# Changing a minibinder against a Burkholderia helix-turn-helix protein

The target is a helix-turn-helix domain-containing protein from the Burkholderia cepacia complex.

Target sequence: MVFLAHPEWPLRESVRHLKKTMRLTSAEMAKLAGVSTKTIQDIEQGRSDGTVQTMNRIFGMLGLKLGVVRQNG

Starting binder: SELVWLGPKEPDPSEPFAPVLLFAVRDGRVRPAGARIEIPVGTEPVRASVTPVDGETATLELTLSDGTTRTREVSRAFADAVAN

This is the structural model for those sequences.
Amino acid sequence: MVFLAHPEWPLRESVRHLKKTMRLTSAEMAKLAGVSTKTIQDIEQGRSDGTVQTMNRIFGMLGLKLGVVRQNG
Amino acid sequence: SELVWLGPKEPDPSEPFAPVLLFAVRDGRVRPAGARIEIPVGTEPVRASVTPVDGETATLELTLSDGTTRTREVSRAFADAVAN
């Protein structure tokens, strides 16, 4: 999976790249990820940053998991 | 900033390690610098401490779900993104 090659990209850029690579519409990606079409569109357009849960669902369709790490600080 | 990790949902159980990416997130946006670290299969990141070393490097100390820690040199930019 090529997503690991670009840790410097904003997550919305990773989502846009993934959608194009898999040749999915926003509606198709939403269905596979289990979120609304509006949710995908808002993330792609920068109107919403999405929640960790939403991003976890999107990356879950690719066999990836996203989680939160607590900081000791 | 908040710290998030991304890795395989079902890592290959025949491998001893799996790669994980760490990102700083602020206001729902991923900061530009990230870090890559390998962790034992069957564990997940739980806690992290990122300590600057000099103007270019920092030390990541990652605590895993089995209670062990892993340490790796990471970029100063990542440390700054985590702190801010």
């Amino acid at each position: 999976m090529v997503f690991l090659a670009h840790p410097e990209w904003p997550l919305r850029e990773s989502v846009r790249h993934l959608k194009k690579t898999m040749r999915l519409t926003s509606a198709e990606m939403a269905k596979l990820a289990g979120v609304s079409t509006k949710t995908i569109q808002d993330i792609e357009q920068g109107r919403s940053d999405g929640t960790v849960q939403t991003m976890n669902r999107i990356f879950g369709m690719l066999g990836l998991k996203l989680g939160v790490v607590r900081q000791n600080g | 900033s908040e710290l998030v990790w991304l890795g395989p949902k079902e890592p290959d159980p025949s491998e001893p390690f799996a790669p994980v990416l760490l990102f700083a997130v602020r206001d729902g946006r991923v900061r530009p610098a990230g870090a890559r670290i390998e962790i034992p299969v069957g564990t997940e990141p739980v806690r992290a401490s990122v300590t600057p070393v000099d103007g270019e490097t920092a030390t990541l100390e990652l605590t895993l779900s089995d209670g062990t820690t892993r340490t790796r040199e990471v970029s100063r930019a990542f440390a700054d993104a985590v702190a801010n």

Every structure and binding outcome here is computed, and none is measured.

## G7L, D27N and G28A

Is the G7L, D27N and G28A variant predicted to gain or lose affinity? It is predicted to lose affinity. In the parent, the starting binder, Gly7 hydrogen-bonds backbone to backbone with target Lys65, while Asp27 and Gly28 make no steady contact. The variant has no reliable pose. Replacing glycines may restrict the backbone, but no single change can be blamed.

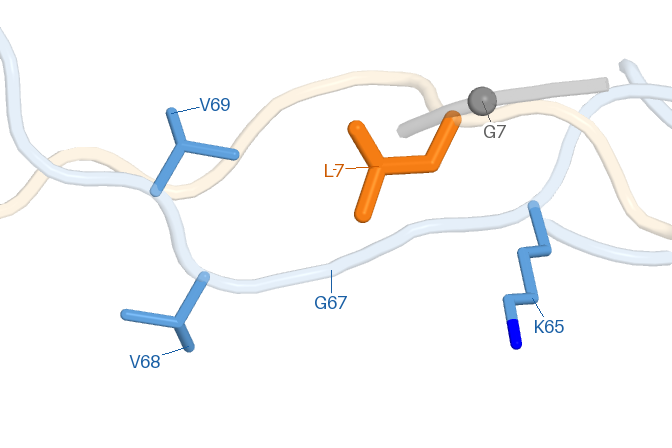
G7L near target Lys65, Gly67, Val68 and Val69, with the old side chain gray, the new one orange and target residues blue. Throughout, dashed lines are the polar contacts of just the one model drawn; the text follows the consensus of the predictions, so the two can differ.

## S65D

Does S65D help or hurt? Neither, by prediction. Binder position 65 lies in a loop, and neither serine nor aspartate steadily touches the target. Binder Leu6 picks up target Leu64 without evident benefit, and the parent stays.

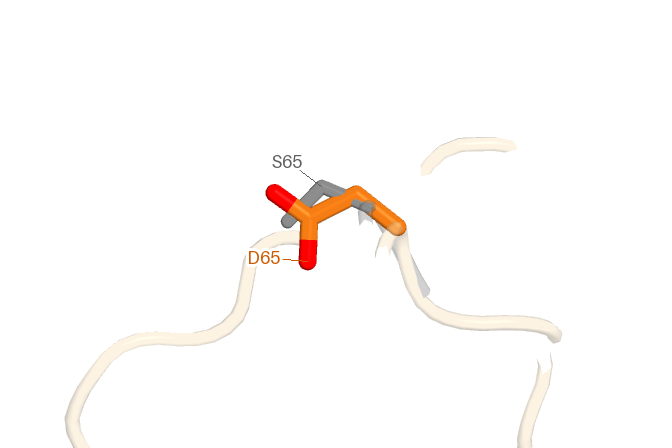
S65D, with no target residue close enough to draw.

## V82L

Is weaker binding predicted for V82L? No, comparable binding is predicted. Valine and leucine at this binder helix position both rest against target Gln71, so the extra carbon seems to add little. Val82 stays.

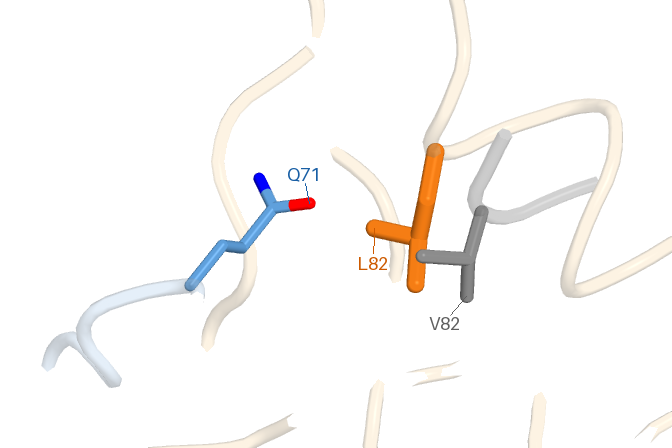
V82L beside target Gln71.

## E10N, F17V and S75P

Do E10N, F17V and S75P loosen the binder's modelled hold? No, the predicted hold becomes far firmer, making this the new parent. Binder loop residue 10 only grazes target Gly63 before and after, and strand positions 17 and 75 make no steady contact.

Elsewhere, binder Phe23 gains target Leu11, binder Pro32 gains target Pro10 and binder Leu6 gains target Leu64, while binder Ser1 loses its hydrogen bond to target Gln71. The changes may act indirectly by settling the binder's sheet against the target, though none can be credited alone.

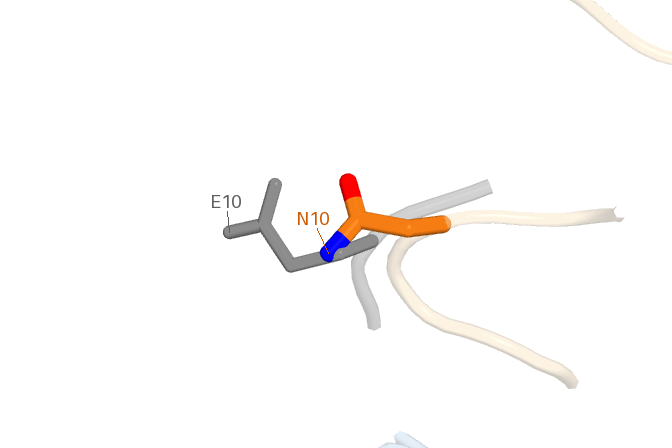
E10N, with no target residue near enough to show.

## L3F, R47N and V82T

Is affinity expected to rise or fall with L3F, R47N and V82T? It is expected to fall, so the parent stays. Binder Phe3 keeps leucine's contacts with target Val69 and Gln71. Asn47 removes a positive charge near target Arg70 and hydrogen-bonds to that residue's backbone and to Asn72. However, it gives up packing on Arg70, binder Val46 loses its backbone bond there, and Thr82 only brushes target Gln71. These losses may outweigh the relief of charge repulsion.

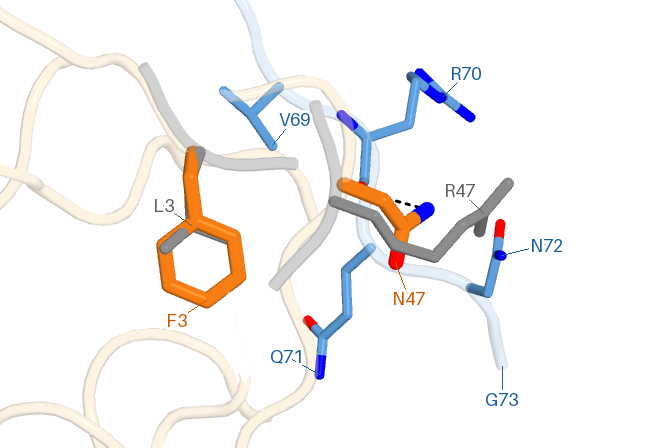
R47N and L3F with target Val69, Arg70, Gln71 and Asn72.

## L6Y, R29T and A48H

Do L6Y, R29T and A48H help or hurt? They are predicted to hurt greatly and are dropped. Tyr6, in the binder's first strand, keeps leucine's contacts with target Phe59, Leu64 and Leu66 and also reaches Met55 and Asn56. Binder Thr29 loses arginine's hydrogen bond to target Ser48, while His48 adds contacts with target Val69 and Gln71. Binder Val4 and Leu21 lose target Val52 and Leu4, respectively. The bulkier residues may be displacing the binder, but their effects cannot be separated.

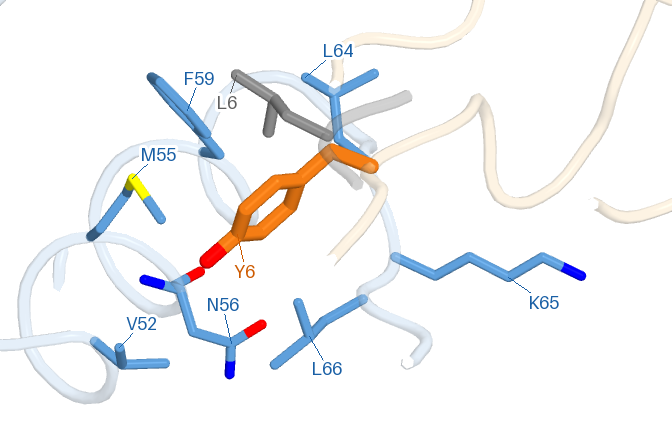
L6Y among target Met55, Asn56, Phe59, Leu64 and Leu66.

## G7R

Is G7R expected to bind less well than the parent? Yes, far weaker binding is expected, and Gly7 stays. Its backbone bond to target Lys65 gives way to no dependable pose. Since the earlier Leu7 variant also lacks one, this strand position may have no room for a large side chain, whatever its charge.

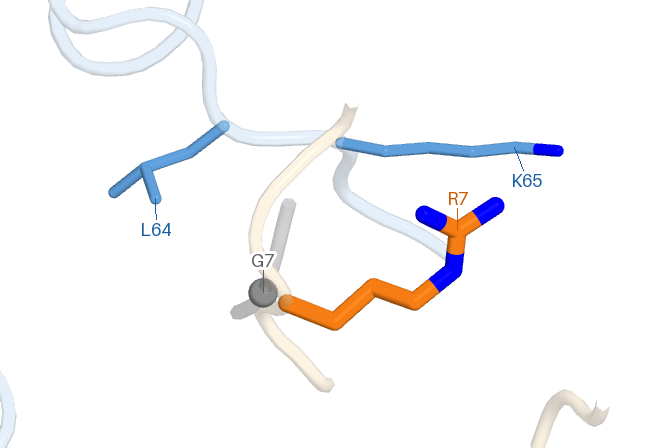
G7R beside target Leu64 and Lys65.

## F23Q

Does F23Q reduce the binder's predicted hold? Yes, the modelled hold drops sharply, so the change is discarded. Phe23, in the binder's second strand, lies against target Leu11, whereas the glutamine variant finds no convincing pose. A polar amide is probably a poor substitute for a broad, nonpolar ring here.

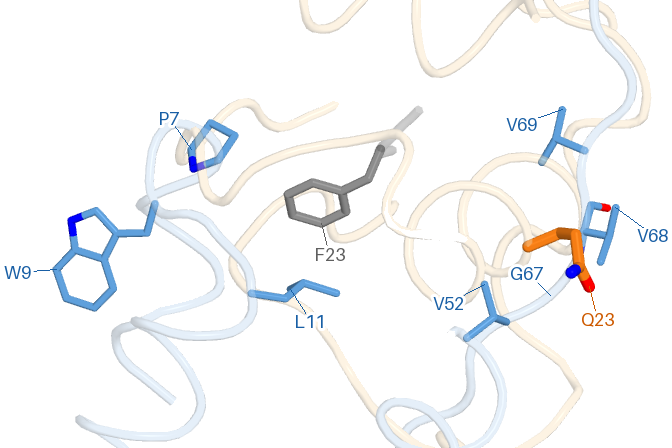
F23Q laid onto the parent's pose, near target Pro7, Trp9 and Leu11.

## W5F

Is W5F predicted to gain or lose affinity? It is predicted to gain, and becomes the parent. In the binder's first strand, phenylalanine keeps tryptophan's packing on target Lys65, Gly67 and Val69 and its backbone bond to Gly67. Binder Val4 now also touches that glycine, suggesting that the smaller ring lets the paired strands sit more snugly.

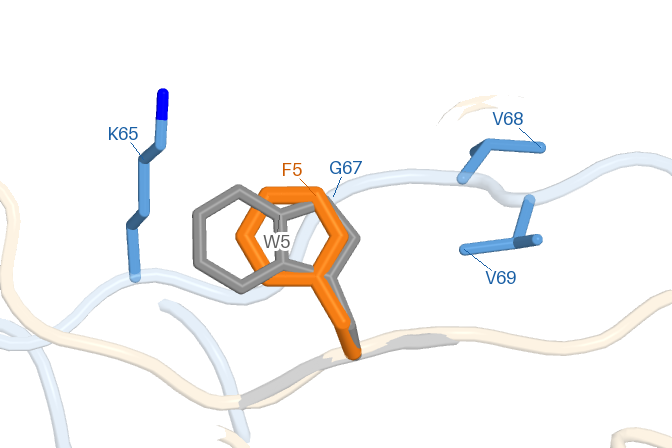
W5F against target Lys65, Gly67 and Val69.

## L6I, P45D and V46Y

Do L6I, P45D and V46Y help or hurt? The prediction is that they hurt, so the parent remains. Binder Ile6 keeps target Leu64 and Leu66 but trades Phe3 and Phe59 for Leu11. Asp45 loses proline's faint contact with target Val68 and Val69, and Tyr46 leans on Val69 without valine's backbone bond to Arg70. Either the different branching at position 6 or the disturbed strand pairing could be responsible.

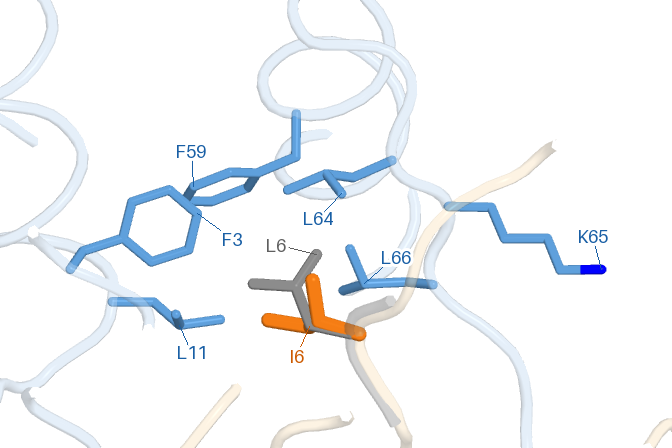
L6I among target Phe3, Leu11, Phe59, Leu64 and Leu66.

## V30N

Is poorer binding expected with V30N? Yes, much poorer binding is expected, and Val30 stays. This binder loop residue packs against target Leu11, and with asparagine no trustworthy pose emerges. As with F23Q, the surface around that leucine seems to reject a polar partner.

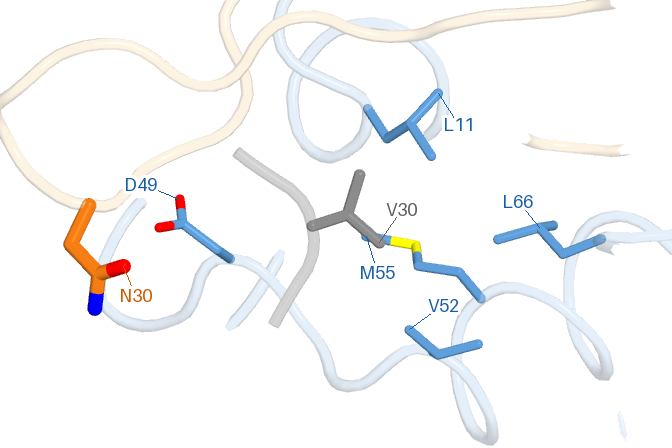
V30N laid onto the parent's pose, near target Leu11, Val52 and Met55.

## F23M

Does F23M weaken the modelled grip on the target? Yes, the predicted grip is much weaker, and Phe23 is kept. Methionine fails to hold phenylalanine's contact with target Leu11. Binder Val4 also loses target Val52 and Gly67, and binder Pro8 loses target Leu64. With both glutamine and methionine faring badly, the ring's shape probably matters as well as its nonpolar character.

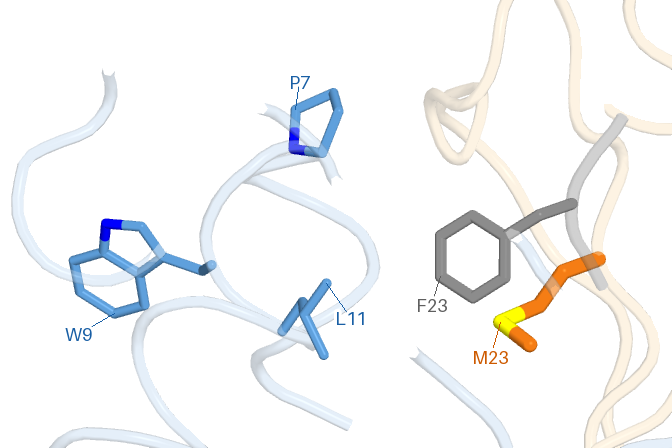
F23M near target Pro7, Trp9 and Leu11.

## L21M

Is L21M predicted to raise or lower affinity? The predicted affinity falls, so Leu21 stays. Both side chains reach from the binder's second strand to target Leu4 and Pro7, so the contacts do not explain the loss. Methionine's greater flexibility is one possible cost.

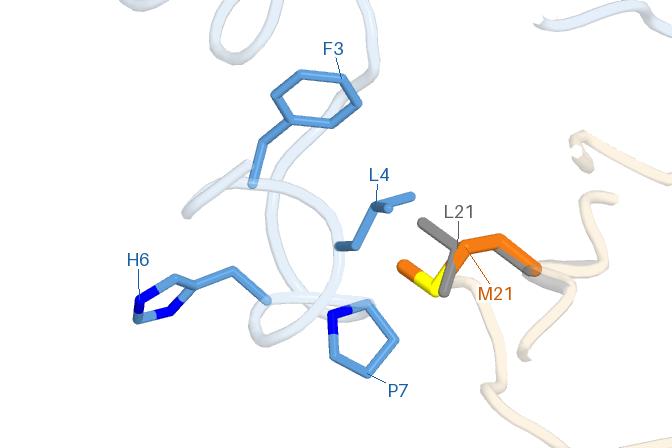
L21M beside target Leu4 and Pro7.

## P32M

Does P32M help or hurt? It hurts badly in the prediction and is left behind. Binder Pro32 sits against target Pro10, while methionine merely skims Pro7. Binder Val4 and Pro8 lose the same contacts as with F23M. Proline's rigid ring may both shape this loop and supply a compact packing surface.

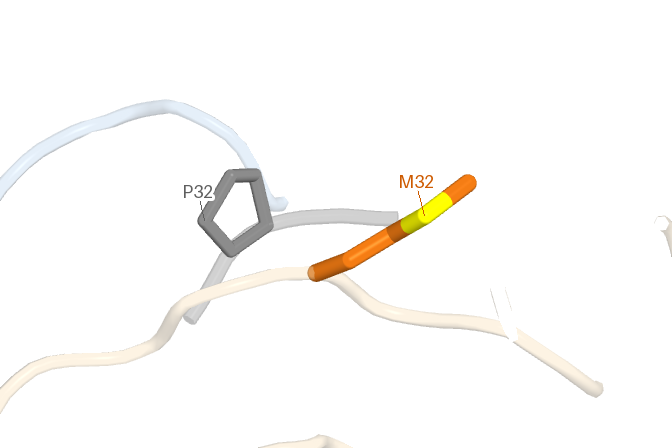
P32M, with the parent laid onto the new pose and no target residue close enough to draw.

## L6E

Is L6E expected to bind less well? Yes, far weaker binding is expected, and the parent stands. Binder Leu6 nestles among target Phe3, Phe59, Leu64 and Leu66, but glutamate keeps only Leu66. Binder Gly28 also loses its backbone bond to target Val52. Placing a charge in this hydrophobic pocket is probably costly.

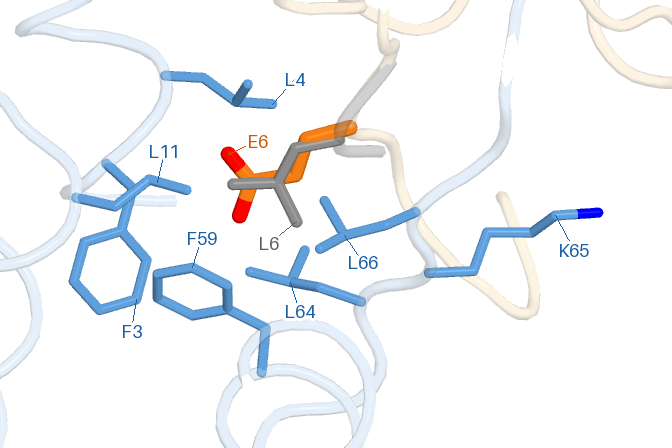
L6E among target Phe3, Phe59, Leu64 and Leu66.

## L6F

Does L6F reduce the binder's predicted hold? Yes, the computed hold is greatly reduced, so Leu6 stays. Like tyrosine earlier, the new ring reaches target Met55 and Asn56. It keeps target Phe59, Leu64 and Leu66 but loses Phe3, and binder Val4 and Pro8 shed contacts. Taken together, the variants at this position suggest a pocket that selects for leucine's size and shape as well as hydrophobicity.

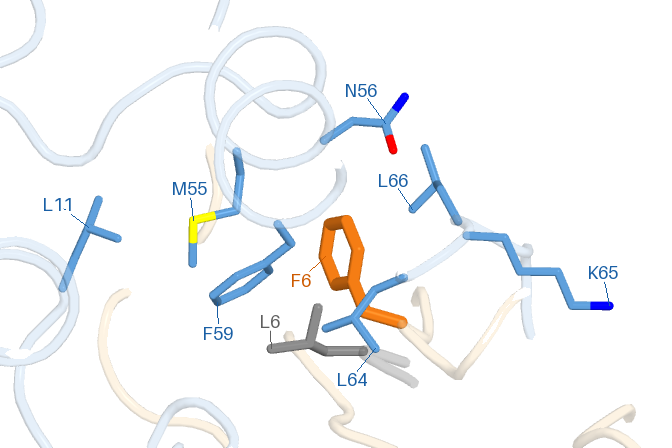
L6F among target Met55, Asn56, Phe59, Leu64 and Leu66.

## E2K, L3F and L21M

Is the E2K, L3F and L21M variant expected to gain or lose affinity? It is expected to lose a great deal, and the parent is kept. Binder residue 2 barely reaches the target as either glutamate or lysine. Binder Phe3 keeps leucine's contacts and adds packing on target Val69, but Met21 loses target Leu4 and binder Val82 loses target Gln71. L21M is unfavorable alone and probably contributes, while the shares of the others are unknown.

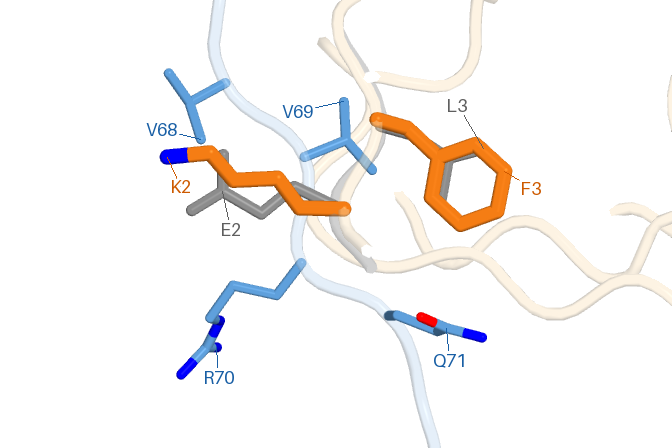
L3F and E2K along target Val68, Val69, Arg70 and Gln71.

## The resulting design

The best design carries W5F, E10N, F17V and S75P, and is predicted to bind far better than the starting binder.

Final sequence: SELVFLGPKNPDPSEPVAPVLLFAVRDGRVRPAGARIEIPVGTEPVRASVTPVDGETATLELTLSDGTTRTREVPRAFADAVAN

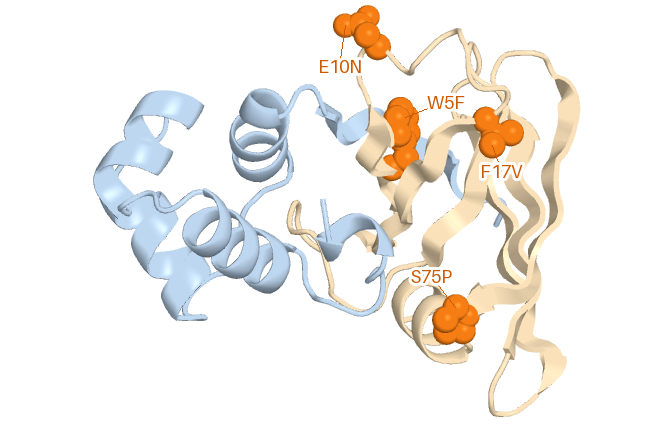
The final complex, with the target pale blue, the binder pale orange and side chains that differ from the start as orange spheres.

## What the target wants

The predictions favor backbone pairing along the target's stretch from Gly63 to Asn72, supplied by binder Leu3, Phe5, Gly7, Lys9, Val46 and Ala48. In the binder's first strand, they prefer phenylalanine to tryptophan at 5, leucine at 6 for the pocket of target Phe3, Phe59, Leu64 and Leu66, and glycine at 7.

They also favor a fitted nonpolar surface beside that strand: binder Phe23 and Val30 on target Leu11, Leu21 on target Leu4 and Pro7, and Pro32 on target Pro10. Binder Glu44 forms a salt bridge with target Lys65, though no step tests it.

The changes to avoid, on these predictions, are charge or aromatic bulk at binder position 6, large side chains at 7, polar residues at 23 or 30, and methionine at 21, 23 or 32.